# Designing a minibinder against a Planctomycetia diguanylate cyclase

The target is a diguanylate cyclase from Planctomycetia, possibly a single domain of it: MIDPASLDHAIAAHAKWKFRLREAINTGQSEWTVEKVRPDDQCEFGKWLNSLPLPDRMRKEWREVKVLHAGFHAAAADVLASALAGRQSEAAAAIAPGGAFADVSTKLVRLITEWKKTAAGPQAR

The starting binder: SEFEDIENMSFEEALAMAILYFDDGGEKYRKALRVLENWIERRAERARRTGDPDEIDELEADEEFLRALLNAYERRRAQ

In silico complex, binder last:
């Protein structure tokens, strides 16, 4: 059974990355490294996704979130790499409306939110 | 809609909405801030009644984040 609290935690944690990346853009520094951000299976949510029983991992919701979550980590890592290399304009464009990070981060949060509704909704079907 | 009822969002959903729509502004952002302020007020009242130090610490960390959002929004409006 999918725990709604786990999905809520993931929603907040991944949304907050926007401001962590903005801080890295502004300062050229971060407490995170590109190497640690890029893998999608080292964060708490990634580990939780991989820990779910096979029936859950076979569902459409899991598969879509898994793919988009990997895309999120790739986009976040790219922004961080640009920020740490001093390419502030490129990194800022990625987190601005219409940028690659903004797009994937909004889609991921939306998809996790929809999964939460499906997991909490009527099971009658 | 993407979110069924902004007024009924969890704290985490409202926080995410405020962050994601921060640069766009508009109605979604403003409603998310209002929901967050209501959640913060309710959670602060509960923390005062119970005195749970873990709940207080967690709330303070999230309040710093929210305060920064509100300050930036007010600055944009004033210009």
């Amino acid at each position: 059974m999918i725990d709604p609290a786990s999905l809520d935690h993931a929603i907040a944690a991944h949304a907050k990355w926007k401001f962590r990346l903005r801080e890295a853009i502004n300062t050229g520094q971060s407490e995170w490294t590109v190497e640690k951000v890029r893998p999608d299976d080292q964060c708490e949510f990634g580990k939780w996704l991989n820990s779910l029983p096979l029936p859950d991992r076979m569902r459409k919701e899991w598969r879509e979130v898994k793919v988009l979550h990997a895309g999120f980590h790739a986009a976040a890592a790219d922004v961080l790499a640009s920020a740490l290399a001093g390419r502030q304009s490129e990194a800022a464009a990625a987190i601005a409306p219409g940028g690659a990070f903004a797009d994937v981060s909004t889609k991921l949060v939306r998809l996790i939110t929809e999964w939460k509704k499906t997991a909490a909704g009527p099971q009658a079907r | 809609s993407e979110f069924e009822d902004i007024e009924n969002m969890s704290f985490e959903e409202a926080l995410a909405m405020a962050i994601l729509y921060f640069d766009d502004g508009g109605e979604k952002y403003r409603k998310a801030l209002r929901v967050l302020e209501n959640w913060i007020e309710r959670r602060a009242e509960r923390a005062r009644r119970t005195g749970d130090p873990d709940e207080i610490d967690e709330l303070e960390a999230d309040e710093e984040f929210l305060r920064a959002l509100l300050n930036a929004y007010e600055r944009r409006r004033a210009q």

All structures and outcomes described here come from computational prediction rather than measurement, and real binding may differ.

## The approach to target D8 and the neighbouring helices

The first design makes the replacement E12L in helix 2 of the binder. E12 rests against target D8 and A12, which puts two negative charges close together. Compared with the starting binder, E12L is predicted to bind far more weakly. The binder no longer has a well-defined placement on the target, so relieving the charge clash is not enough. A branched, nonpolar side chain may simply not fit here.

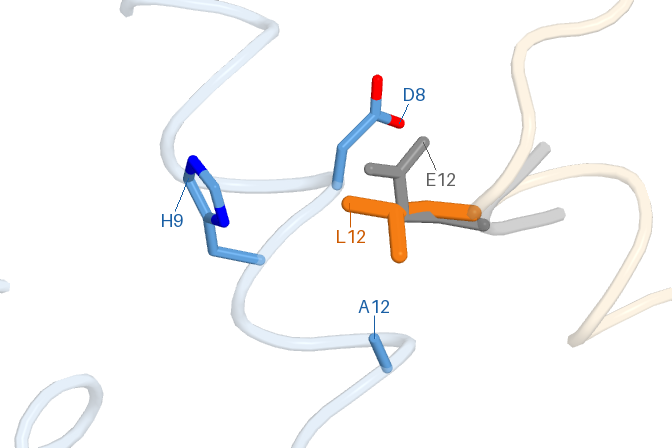
E12L near target D8, H9 and A12, with the old side chain in gray, the new one in orange and target residues in blue. Dashes in these pictures mark polar contacts in a single prediction; the description keeps to bonds found in a majority of the models.

Next is D62T, in helix 4, where the aspartate has no consistent contact with the target. The expected outcome is a decline in binding. The threonine makes no lasting contact either, so the contacts leave this unexplained, though the lost negative charge could matter at longer range.

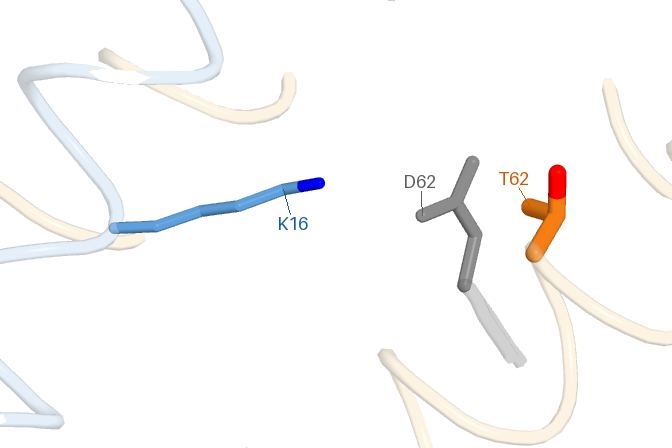
D62T, shown with target K16.

Binder E13 forms a salt bridge with target K116 while also lying near the like-charged D8. The E13M variant shows greatly reduced binding in the prediction, with no reliable docking arrangement. Methionine cannot pair with a lysine, and the bridge is probably worth more than the repulsion from D8 costs.

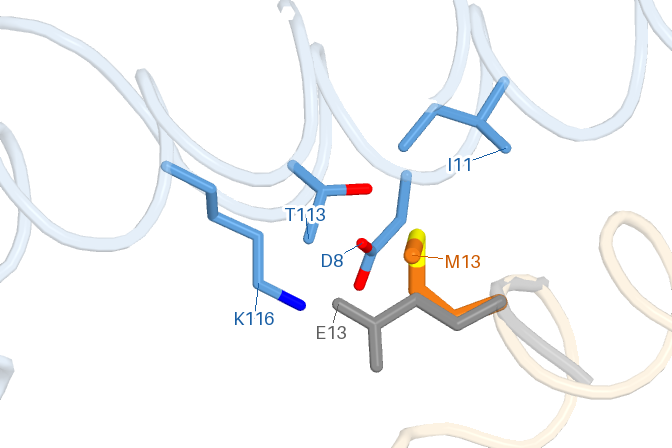
E13M among target D8, I11, T113 and K116.

L20P and F65N come together. L20 lies against target S105, T106 and V109, and F65 against target K16 and F19. The pair is predicted to leave a far poorer binder, whose position on the target becomes uncertain. Either could be responsible: proline removes a backbone hydrogen bond donor within helix 2, and asparagine puts a small polar group where an aromatic ring was.

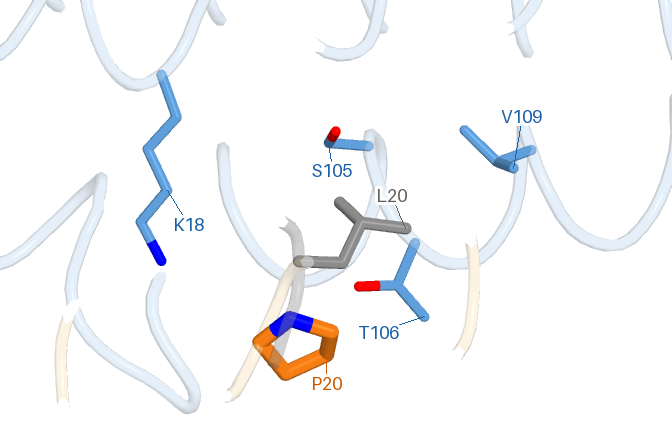
L20P facing target K18, S105, T106 and V109.

## The charged residues bordering the interface

The next design tries A68R in helix 4, where the alanine does not engage the target. The computed outcome is an improvement in binding. R68 forms a salt bridge with target E23, and the likely explanation is that a long, positive side chain reaches an acid that alanine could not. A68R becomes part of the working design.

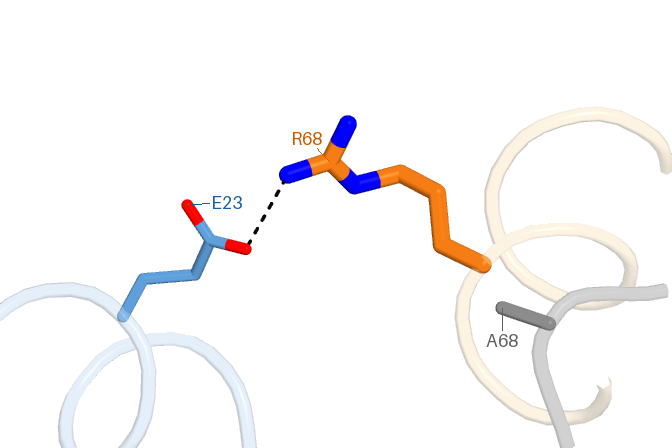
A68R beside target E23.

S10Y and D23F each exchange a polar residue for an aromatic one. S10, in the loop before helix 2, hydrogen bonds to target D8, while D23 pairs with target K18 and touches P97. This variant shows much weaker predicted binding and cannot be placed on the target with confidence. Large rings are plausibly poor substitutes for short polar links, but the two effects cannot be separated.

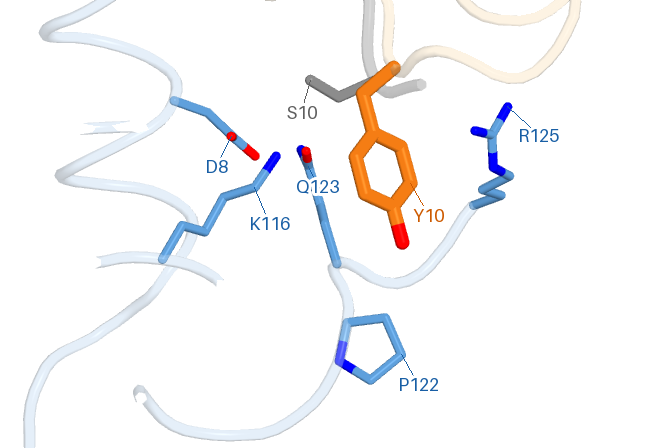
S10Y with target D8, K116, P122, Q123 and R125.

E13D and I19V each shorten a side chain by one carbon. E13 supplies the bridge to target K116. I19 nestles among target A15, K16, K18 and F19, with a backbone hydrogen bond to K18. Against the working design, the result is predicted to be a much poorer binder, and no dependable bound structure emerges. Shorter reach is a possible cause, although this design cannot tell us at which position.

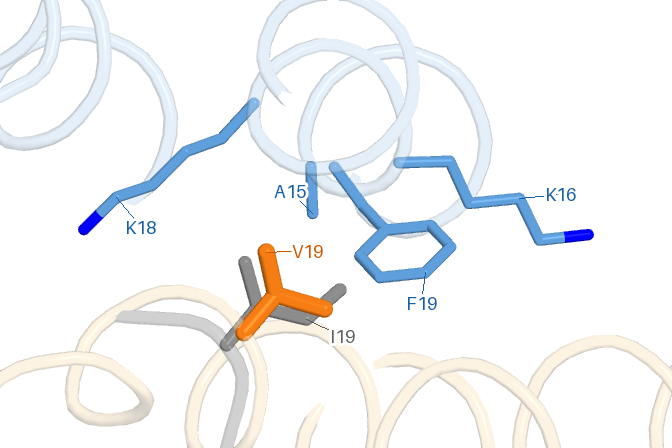
I19V against target A15, K16, K18 and F19.

Now E13T is combined with F65Y, changing the partner of target K116 and the ring that lies against target K16 and F19. The expected result is a decline in binding. T13 only grazes D8, I11 and K116, and Y65 keeps K16 but loses F19. Elsewhere, binder L20 gains a backbone hydrogen bond to target K18 and a contact with S105, and binder D23 bridges to target R22. These gains apparently do not make up for the lost K116 bridge and aromatic contact.

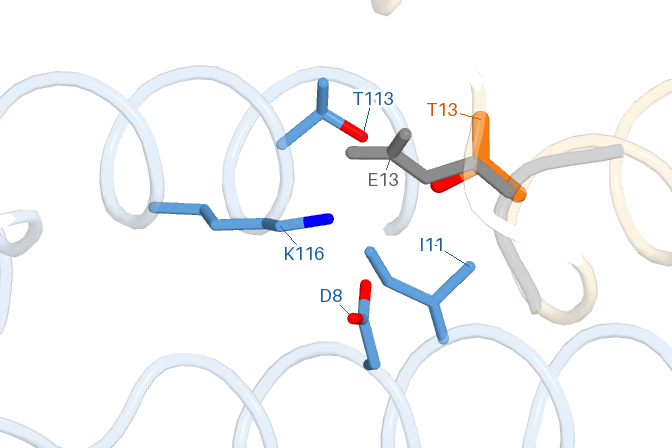
E13T with target D8, I11, T113 and K116.

## Helix 2 and positions away from the target

The next design pairs E12G with L70R. E12 still sits against target A12 and the like-charged D8, whereas L70 has no regular partner on the target. The variant shows greatly improved binding in the prediction. G12 makes a backbone hydrogen bond to D8, and R70 stays clear of the target. Binder F11 and L15 now meet target A12 and binder D23 bridges to target R22, while I19 gives up target K16 and F19, and L20 gives up T106.

My reading is that removing the side chain at position 12 lets helix 2 settle closer to the target, which would also explain why leucine fared badly there. A contribution from L70R cannot be excluded, and both replacements are carried forward.

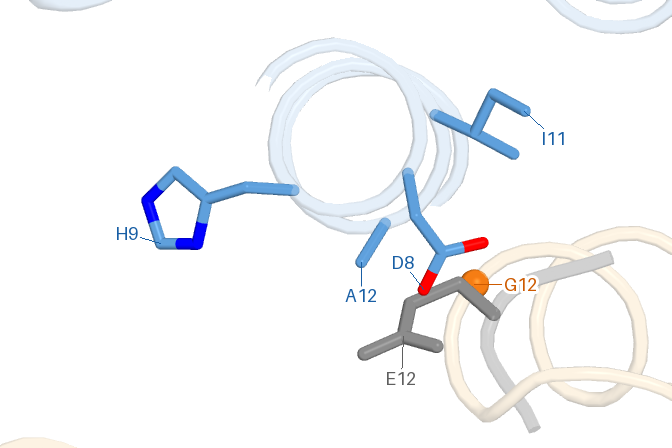
E12G next to target D8, H9, I11 and A12.

Y21A in helix 2 and L36V in helix 3 trim two residues that make no sustained contact with the target. Together they are predicted to give a better binder. Neither new side chain reaches the target, but binder E13 gains a contact with target T113. The effect is probably indirect, perhaps a small adjustment in how the binder's helices sit together. Both enter the working design.

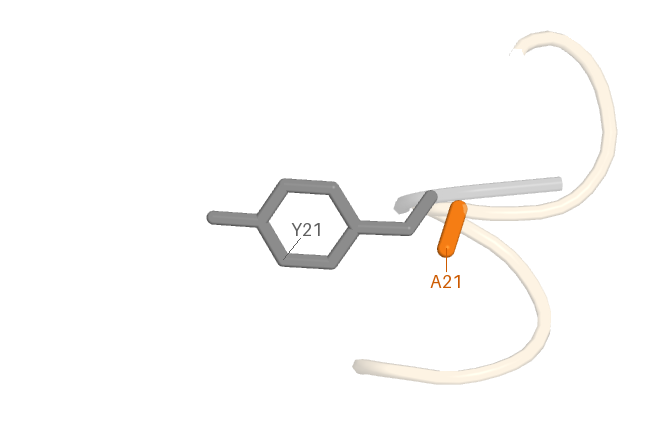
Y21A, with no target residue near enough to be drawn.

## The face around target F19 and the link to K116

F22M and L69R come next. In the working design, F22 lies against target R22 and L69 against target F19. The modelled outcome is a steep decline in binding. M22 shifts to F19 and R69 still touches that ring, but binder R68 loses F19 and trades its current salt bridge partner, target E31, for E23. Binder I19 picks up F19, and E13 moves its packing from T113 to K116. Placing a charge on a nonpolar patch may be costly, as may removing the ring beside R22.

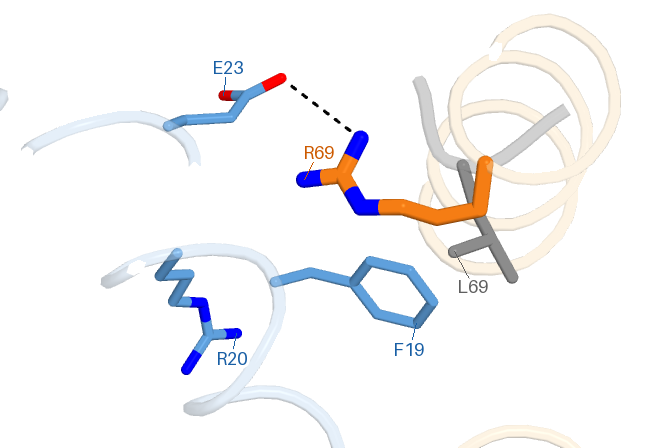
L69R near target F19, R20 and E23.

Another design combines F22V with R68Q. F22 is the contact to target R22, and R68 both leans on target F19 and bridges to E31. This variant shows far weaker predicted binding. V22 falls short of the target, and Q68 keeps F19 without the salt bridge. Both losses could matter, since an aromatic ring makes a good surface for an arginine and a neutral amide cannot form an ion pair.

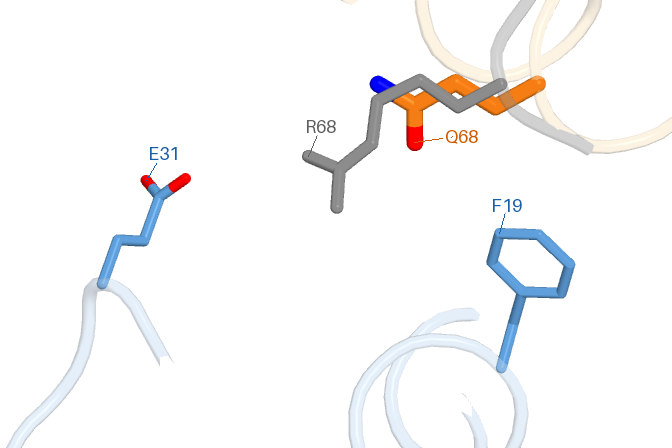
R68Q with target F19 and E31.

I19V returns, this time with E58D. I19 now contacts target A15 and K18, and E58 touches target H9 while lying near the like-charged E44. The pair is predicted to leave binding essentially unchanged, and is not adopted. V19 only brushes A15, K18 and F19, D58 loses H9 but remains near E44, and binder D23 gains a bridge to target K18. Valine seems tolerable in this background, which casts some suspicion on E13D in the earlier pairing.

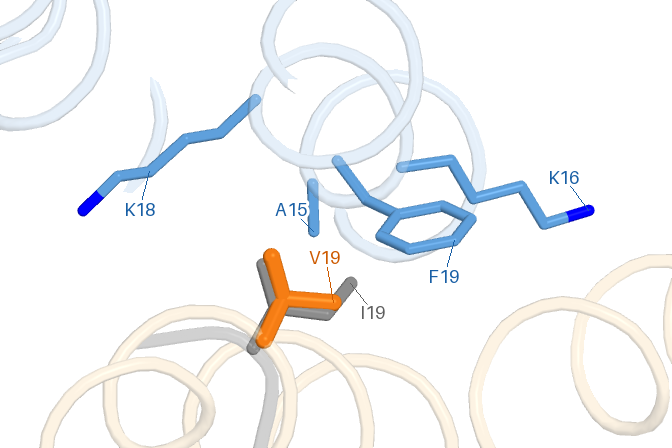
I19V alongside target A15, K16, K18 and F19.

F11W enlarges the ring resting on target A12, and F65L removes the ring resting on target K16 and F19. The expected outcome is a decline in binding. Both new residues keep the same partners, while binder R68 switches from target E31 to E23. The contacts offer little explanation, though leucine may cover F19 less well, or tryptophan may be too bulky.

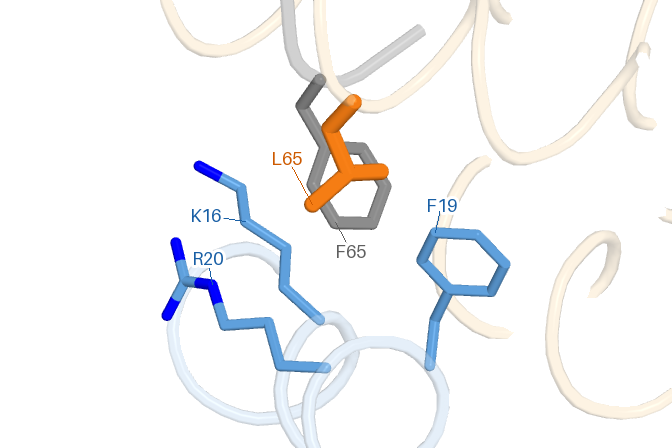
F65L facing target K16, F19 and R20.

E13D is tried with L69Y. E13 touches target T113 and bridges to K116, and L69 sits on target F19. The variant shows sharply reduced binding in the prediction. D13 keeps the bridge but loses T113 and lies close to the negative D8, while Y69 still contacts F19. The right charge may not suffice at position 13 without glutamate's length, or tyrosine may crowd position 69.

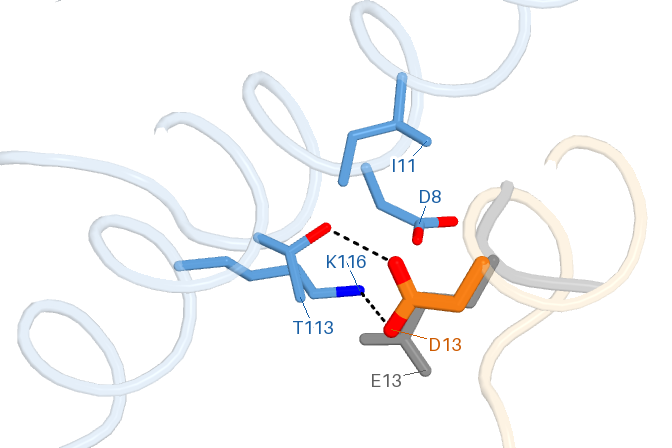
E13D among target D8, I11, T113 and K116.

The same L69Y, at the contact with target F19, is then paired with E13K, which reverses the charge facing target T113 and K116. This is predicted to make a far poorer binder. K13 loses the bridge and makes only glancing contact with D8, I11 and T113, and Y69 again meets F19. Lysine would be expected to repel K116, but because both of these designs contain L69Y, the tyrosine could account for much of either decline.

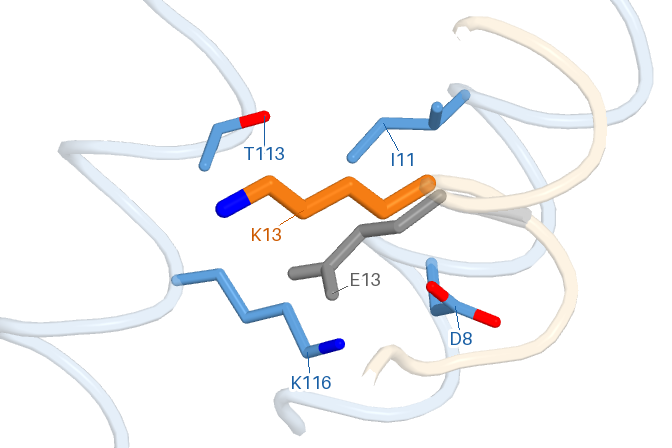
E13K with target D8, I11, T113 and K116.

## Along helix 4

Y73F removes a hydroxyl from a residue with no persistent target contact. The computed outcome is essentially no change in binding. F73 also stays off the target, so the hydroxyl appears to matter little. The working design keeps its tyrosine.

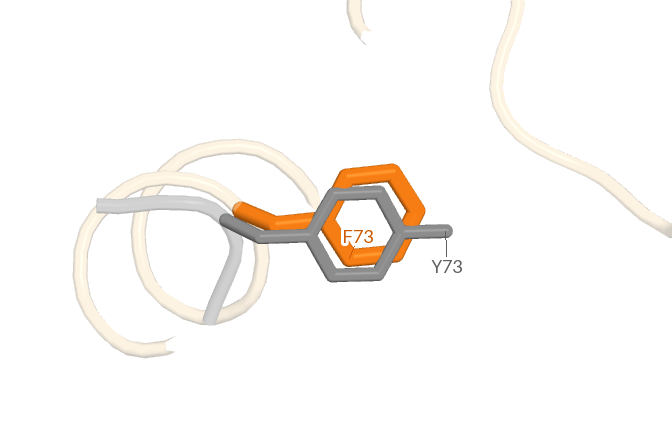
Y73F, with no target residue close enough to show.

F65M alters only the phenylalanine that lies against target K16 and F19. The variant shows reduced binding in the prediction. M65 reaches both residues, but binder A72 loses F19, R68 swaps target E31 for E23, and D23 gains a bridge to target K18. This single replacement suggests that being nonpolar is not enough at position 65. A flat, rigid ring probably seats helix 4 better, consistent with the declines in the designs carrying asparagine, leucine or even the hydroxyl-bearing tyrosine.

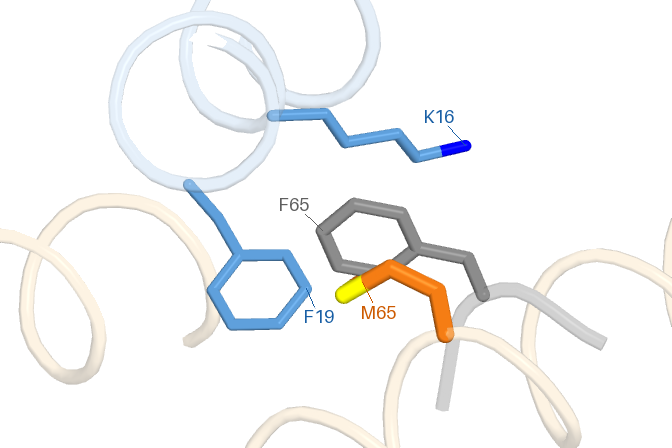
F65M against target K16 and F19.

R75E reverses the charge of a residue that forms a salt bridge with target E23. It is predicted to leave binding about the same, and is not kept. E75 does not engage the target, but binder R68 picks up a bridge to E23 and binder F22 gains a contact with target F19. The neighbouring arginine may be compensating for the loss.

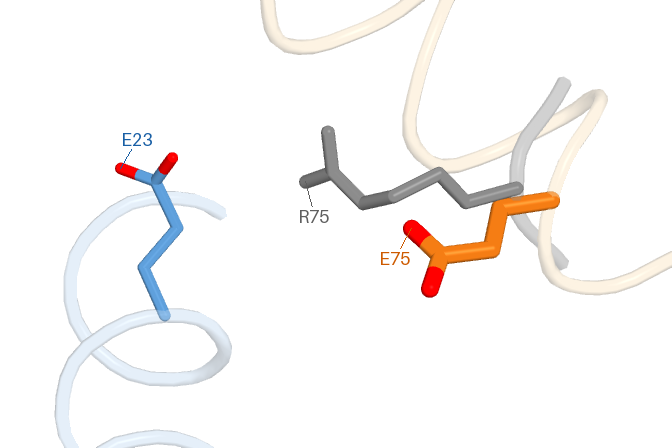
R75E near target E23.

## The assembled interface

The best design overall carries E12G, Y21A, L36V, A68R and L70R. It is predicted to bind far better than the starting binder, and its interface is modelled with confidence.

Its sequence: SEFEDIENMSFGEALAMAILAFDDGGEKYRKALRVVENWIERRAERARRTGDPDEIDELEADEEFLRRLRNAYERRRAQ

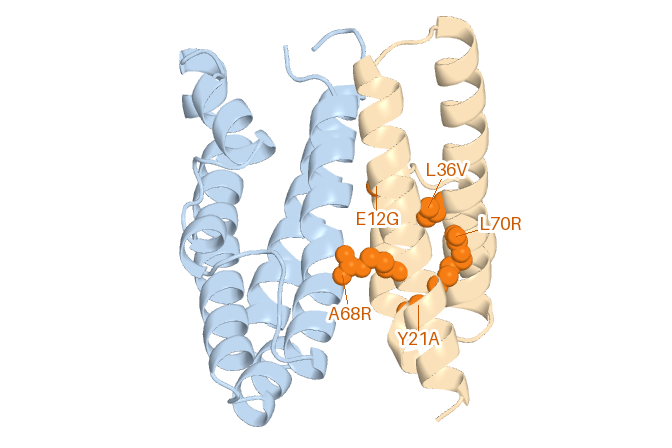
The final complex, with the target in pale blue, the binder in pale orange and the side chains that differ from the start as orange spheres.

## What the predictions favor against this target

The predictions favor a binder that covers target F19 with helix 4, using F65, L69, A72 and the stalk of R68. Phenylalanine is preferred at position 65, even over methionine. Leucine is the safest choice at 69, although arginine and tyrosine were tried there only alongside other replacements.

On helix 2, they favor a close approach to target D8 and A12. Glycine at position 12 offers its backbone to D8, S10 hydrogen bonds to D8 and K116, and F11 and L15 rest against A12. Position 13 does best as a glutamate reaching T113 and K116, since every design that changed it lost predicted binding. Further along, position 19 appears to accept isoleucine or valine beside target A15 and K18, and phenylalanine at 22 suits target R22.

Around this core, the favored design matches the target's charges, with binder D23 opposite R22, D62 opposite K16, and R68 opposite E31 or E23. The bridge from R75 appears dispensable. The changes to avoid are a bulky side chain at position 12, loss of the acid at 13 or 62, and loss of the ring at 65. On the weaker evidence of paired replacements, the predictions also argue against proline within helix 2, aromatics in place of S10 and D23, and giving up F22 or the charge on R68.